Residue replacements at the modelled interface between a nanobody and insect selenoprotein F

The surface of selenoprotein F that this nanobody covers is a mixed one: a short strand, the loop leading into it, and helical residues alongside. It offers exposed backbone, a proline, aromatic rings and a few charged side chains. The target comes from a neopteran insect, and the chain used may be one domain of the protein. Nothing here was measured in a laboratory; structures and outcomes alike are computed, each effect being called from a structure prediction model's own assessment of the interface.

Target sequence: MVKRYAQARLEVCTCKFGVYPQIQAFVKSDRPSKFPNLQIKYVRGLDPIIKLMDKDGNIQDVLAIEKWDTDTVEEFLKTHLISPDEEKEDYLRTNEI
Starting nanobody sequence: QVQLVESGGALVQPGGSLRLSCAASGFISDEADPRWYRQAPGKEREWVAGMRLPLSLISYEDSVKGRFTISRDDARNTVYLQMNSLKPEDTAVYYCNVNQDGPYWGQGTQVTVSS

Residues are numbered sequentially along each chain. In the starting model, CDR1 residue R35 uses its side chain to hydrogen-bond the target backbone at F35, P36 and L38, and CDR3 residue N99 does the same at P36 and L38. In CDR2, R52 bonds to the backbone of V27 and S29 and rests against P32, P54 and L55 lie against Y42, and L57 covers K28. P103 in CDR3 touches N37. Framework residues Y37, W47 and W105 add contacts around S33 and P36, while E44 sits near D85, a target residue of like charge. Each mutant below is compared with the reference, the best design so far, which at first is this starting nanobody.

With D33S/R52N/P103S in place, binding is predicted to fall, and the reference stays as it is. In the reference, the binder's D33 (CDR1) only grazes target I40, whereas R52 and P103 make the contacts described above. The mutant's side chains are not placed with confidence, so the contacts do not explain the loss, nor can it be assigned to any one replacement.

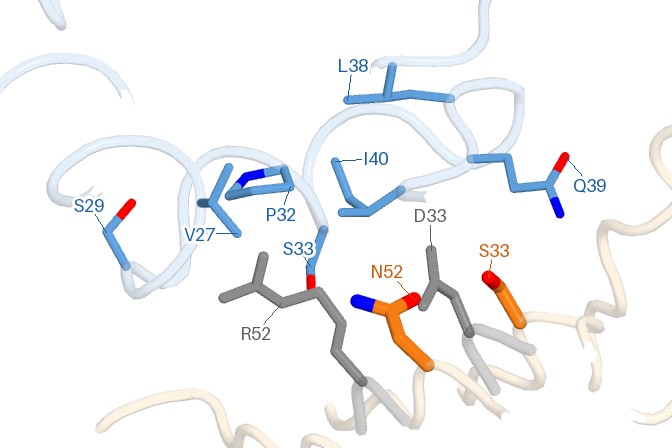
Close-up of R52N and D33S, with the old side chains gray, the new ones orange and target residues including V27, S29, P32 and I40 blue. In every panel, a dashed line is a polar contact in that particular model; the text follows the consensus of the predictions, so the two can differ.

With D33L, the predicted hold of the binder on the target loosens, and the reference is kept. This replacement puts a greasy side chain where a charged one had slight contact with I40. The new leucine has no reliable modelled position, and the contacts leave the result unexplained.

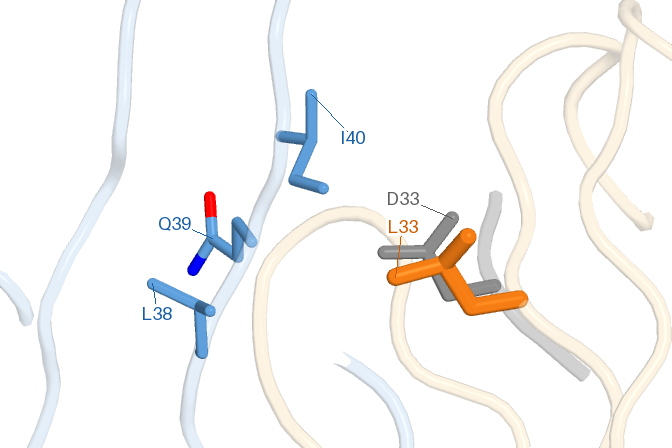
Close-up of D33L with target residues L38, Q39 and I40.

Relative to the reference, R52N makes the binder a better predicted binder of the target, and it becomes the new reference. The arginine's bonds to the backbone of V27 and S29 disappear, as does its contact with P32; N52 instead hydrogen-bonds to Y42. Elsewhere, W47 gains a hydrogen bond to S33 and L55 reaches K28, while R35 loses its bonds to the backbone of F35 and L38. A short, polar side chain probably suits the spot beside the tyrosine.

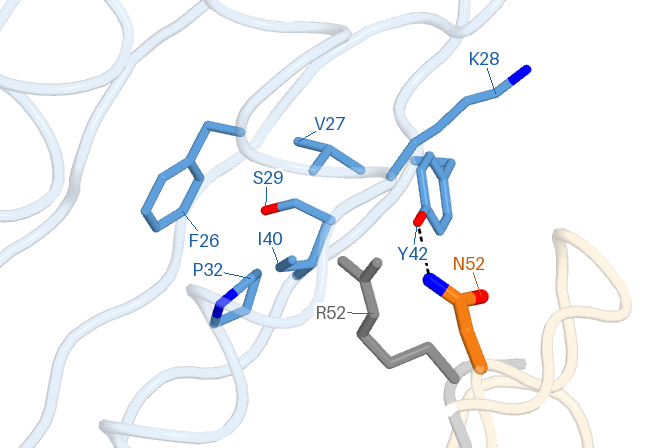
Close-up of R52N with target residues including V27, S29, P32 and Y42.

D33N/D101E, compared with the reference, is predicted to reduce affinity for the target strongly, and is dropped. D33 now has no lasting contact, and D101, in CDR3, comes only marginally near target residues Q7, R9 and Q39. Neither new side chain is confidently placed. The contacts give no reason for so large a loss, and the two replacements cannot be separated.

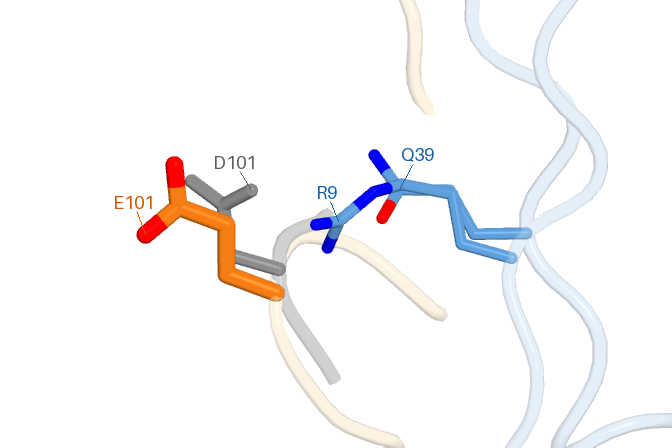
Close-up of D101E with target residues R9 and Q39.

With P103A in place, binding is predicted to fall, so P103 is retained. The proline rests against target N37; the alanine has only fleeting contact with Q7, P36 and N37. R35 regains a bond to the backbone of F35, and the backbone of Q100 bonds to Q39, yet these gains do not offset the loss. Alanine is smaller and has no polar group to offer in return, which may be why.

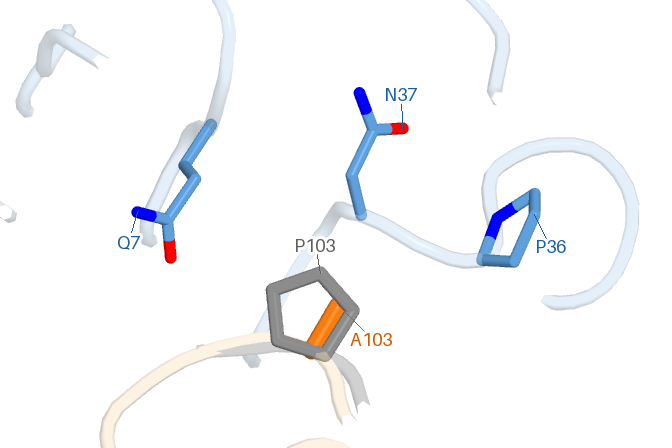
Close-up of P103A with target residues Q7, P36 and N37.

With P54F, the predicted hold of the binder on the target tightens, and the mutant becomes the reference. P54 lies against Y42 alone, whereas F54 covers both Y42 and T14. The backbone of G102 also gains a hydrogen bond to Q7, while L55 lets go of K28. The likely benefit is size: a broad aromatic ring covers more of this patch than proline does.

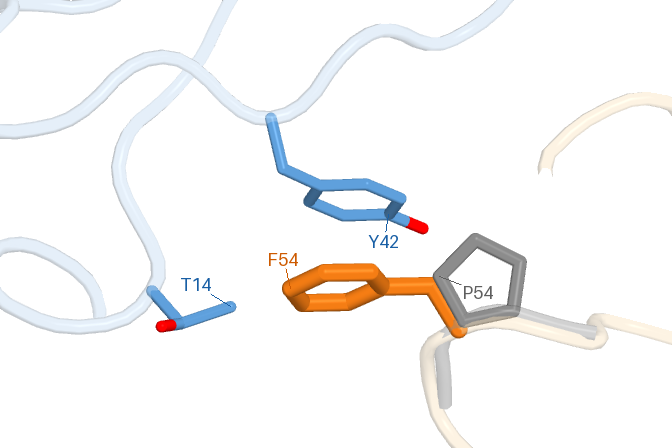
Close-up of P54F with target residues T14 and Y42.

Relative to the reference, D30S/P34L/S56K makes the binder a better predicted binder of the target, and all three replacements are carried forward. None of these positions, two in CDR1 and one in CDR2, has a steady target contact before or after. E31 gains a side-chain bond to the backbone of Y42, but three others vanish: R45 to D85, W47 to S33 and G102 to Q7. The contacts do not account for the gain, and no single replacement can claim it.

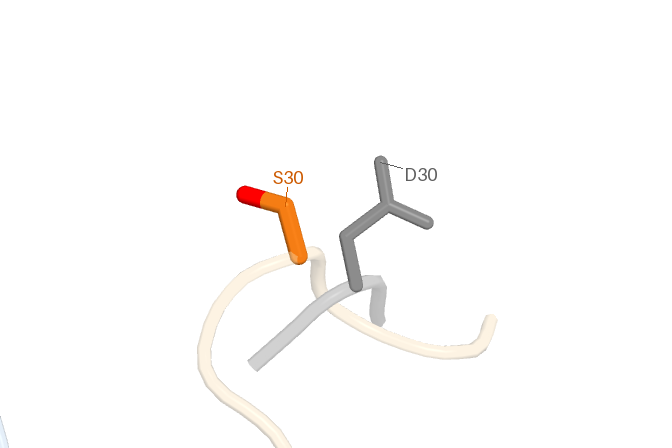
Close-up of D30S, where no target residue is close enough to be drawn.

L57Y, compared with the reference, is predicted to reduce affinity for the target by a large margin, and L57 stays. The leucine covers K28; the tyrosine covers K28 and S29, so local contact actually grows. However, E31 loses its bond to the backbone of Y42. The larger side chain may be too bulky for this position.

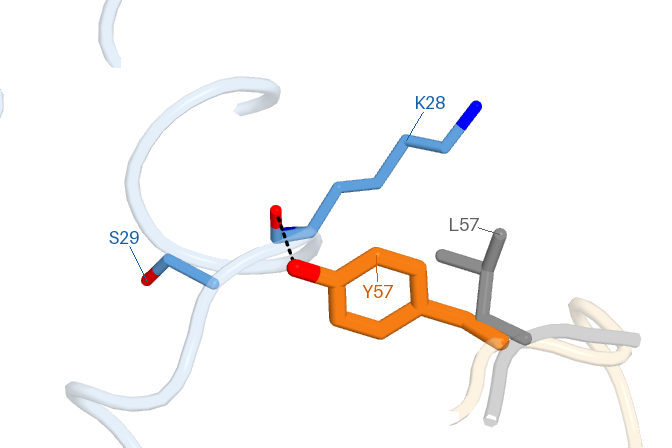
Close-up of L57Y with target residues K28 and S29.

With R35H/F54L/D101E in place, binding is predicted to fall steeply, and the reference stands. In the reference, R35 sits against S33, F54 covers T14 and Y42, and D101 is only loosely near Q7 and Q39. None of the three new side chains is modelled reliably. Their shares in the loss cannot be told apart.

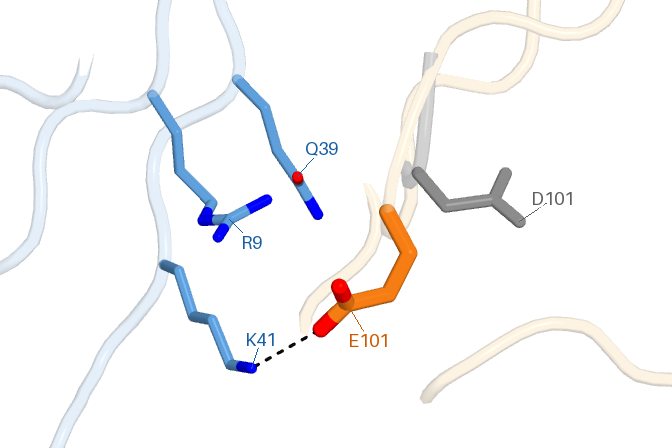
Close-up of D101E with target residues R9, Q39 and K41.

With E31M/L57Y/D101S, the predicted hold of the binder on the target loosens greatly, and the mutant is set aside. L57Y is already very costly alone, so it may account for much of this. E31 also bonds to the backbone of Y42 and lies against that residue, and methionine cannot replace an acid's hydrogen bond. The effect of D101S remains hidden, since the new positions are uncertain.

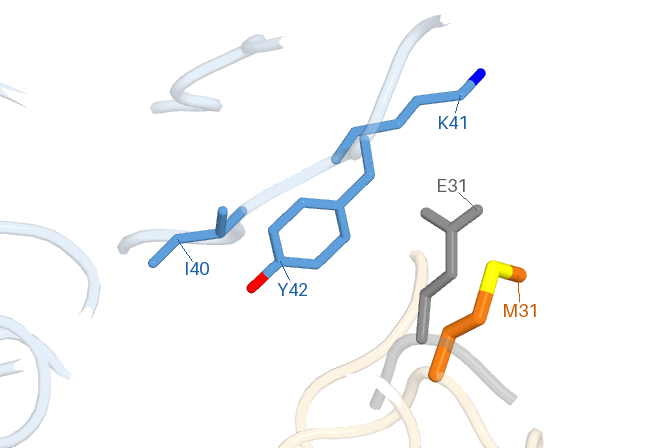
Close-up of E31M, laid onto the earlier design's pose, with target residues I40, K41 and Y42.

Relative to the reference, N52D/I58K/G102R makes the binder a far poorer predicted binder of the target, and the reference is unchanged. N52 hydrogen-bonds to Y42, I58 has no steady contact, and G102 is only marginally near Q7 and Q39. All three replacements introduce charge, which may suit this interface badly, but the model gives no trustworthy new contacts and the set cannot be divided.

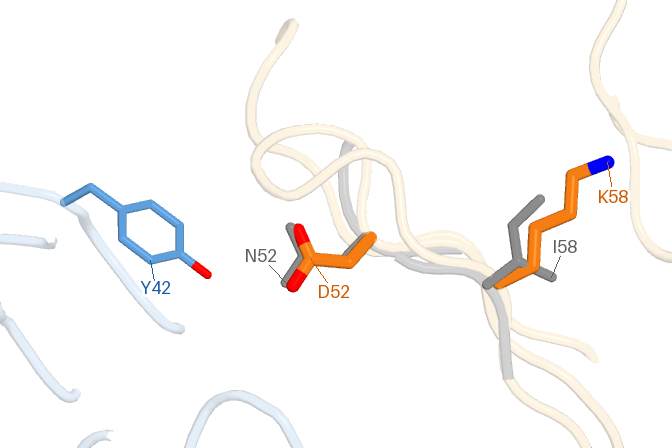
Close-up of N52D and I58K, laid onto the earlier design's pose, with target residue Y42.

F54V/D101H, compared with the reference, is predicted to reduce affinity for the target severely, and is not kept. V54 still meets Y42 but loses T14, and H101 has slight contact with Q39 only. L55 gains F17, while E31 loses its hold on Y42 altogether. The smaller valine probably covers too little, although D101H may contribute.

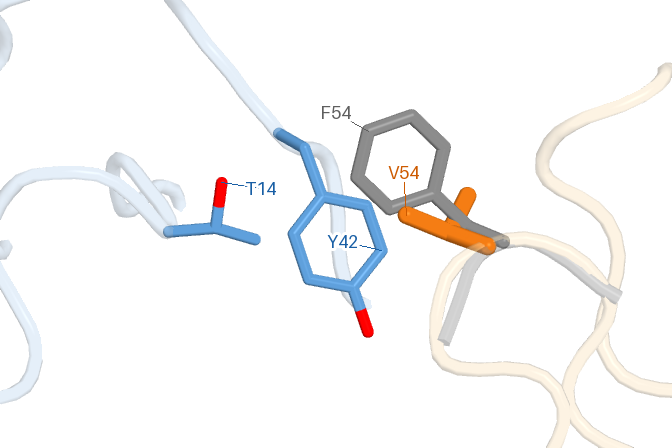
Close-up of F54V with target residues T14 and Y42.

With N99G/D101E in place, binding is predicted to drop sharply, and both original residues remain. N99 loses its side-chain bonds to the backbone of P36 and L38, because glycine has no side chain to make them. E101 forms a salt bridge with target R9, R35 bonds to the backbone of P36 and L38 while leaving S33, and the backbone of R45 bonds to D85. These gains do not rescue the mutant. Losing the asparagine is the likelier cause, but the pair was tested together.

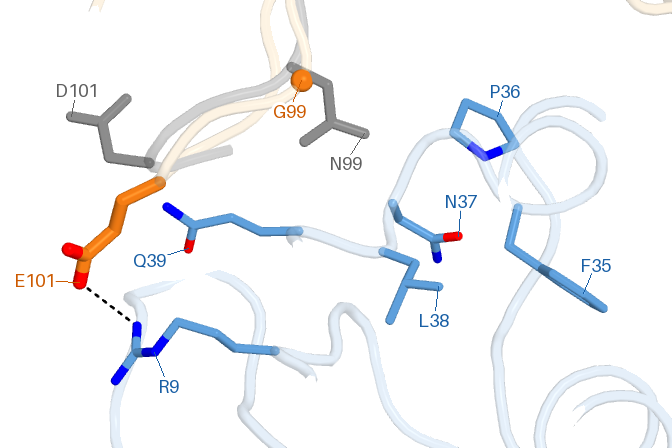
Close-up of N99G and D101E with target residues including R9, P36 and L38.

With L55V, the predicted hold of the binder on the target loosens markedly, and L55 is kept. The leucine lies against Y42. The valine has no dependable modelled position, but its shorter side chain may simply reach the tyrosine less well.

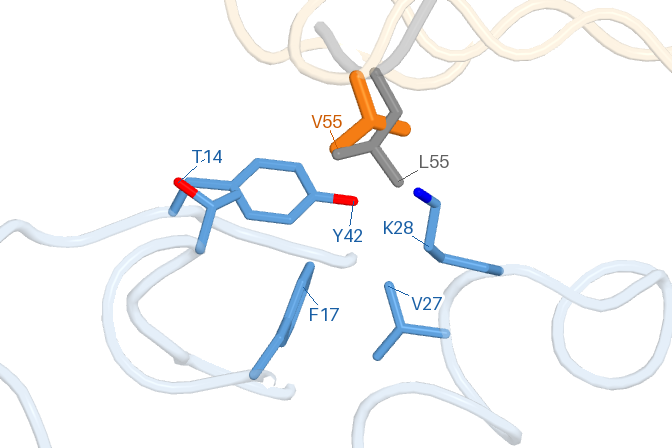
Close-up of L55V with target residues including F17, K28 and Y42.

Relative to the reference, R35Q makes the binder a much poorer predicted binder of the target, and the arginine stays. R35 rests against S33, and the glutamine's position is uncertain. Glutamine is shorter and uncharged, which may matter, though this one contact hardly explains the size of the loss.

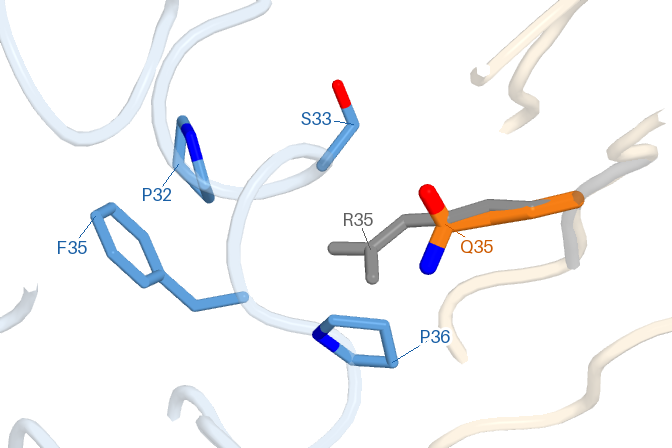
Close-up of R35Q, laid onto the earlier design's pose, with target residues P32, S33, F35 and P36.

D33S/P103S, compared with the reference, is predicted to enhance affinity for the target, and both replacements are adopted. Residue 33 has no steady contact before or after. P103 touches P36 and N37, whereas the side chain of S103 hydrogen-bonds to the backbone of P36; W47 also regains its bond to S33. Serine's polar group may repay the lost proline contact, as alanine could not, but the share of D33S is unknown.

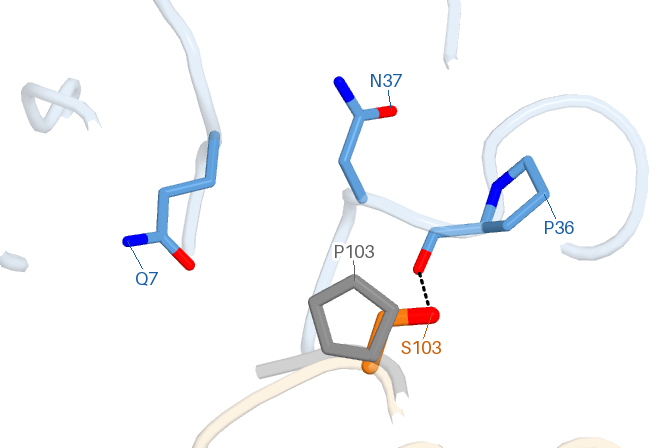
Close-up of P103S with target residues Q7, P36 and N37.

This last mutant is the best design overall, predicted to bind far better than the starting nanobody. It carries D30S/D33S/P34L/R52N/P54F/S56K/P103S.

Final nanobody sequence: QVQLVESGGALVQPGGSLRLSCAASGFISSEASLRWYRQAPGKEREWVAGMNLFLKLISYEDSVKGRFTISRDDARNTVYLQMNSLKPEDTAVYYCNVNQDGSYWGQGTQVTVSS

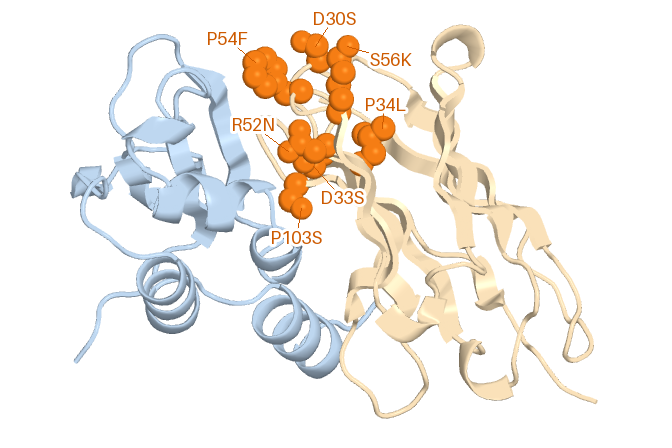
The whole final complex, with the target pale blue, the binder pale orange and the side chains that differ from the start shown as orange spheres.

Taken together, the predictions favor a binder that grips Y42 through CDR2 and the backbone around P36 through CDR3. Against Y42, they favor a short polar asparagine at 52, a large aromatic phenylalanine at 54 and a leucine at 55. Valine at 55 is costly by itself; leucine or valine at 54 and aspartate at 52 also coincide with large losses, but only in company. Position 57, over K28, favors leucine, and tyrosine should be avoided.

Near P36, asparagine at 99 appears valuable for its side-chain hydrogen bonds, although glycine was tried only alongside D101E. At 103, a side chain that can hydrogen-bond is preferable to alanine. Serine there succeeds only together with D33S, and that same pair accompanied a loss when joined to R52N in the starting design, so its value seems to depend on the surrounding sequence.

In CDR1, arginine at 35 is favored over glutamine, and probably over histidine. Glutamate at 31 is worth keeping for its bond to the backbone of Y42, though only a combined mutant tests it. Position 33 tolerates serine in the final setting, while leucine is unfavorable. Every replacement of D101 coincides with a large loss, always beside other changes, so leaving it alone is the cautious choice. Finally, the gain from D30S/P34L/S56K is a reminder that residues without direct contacts can still matter, for reasons the modelled contacts do not show.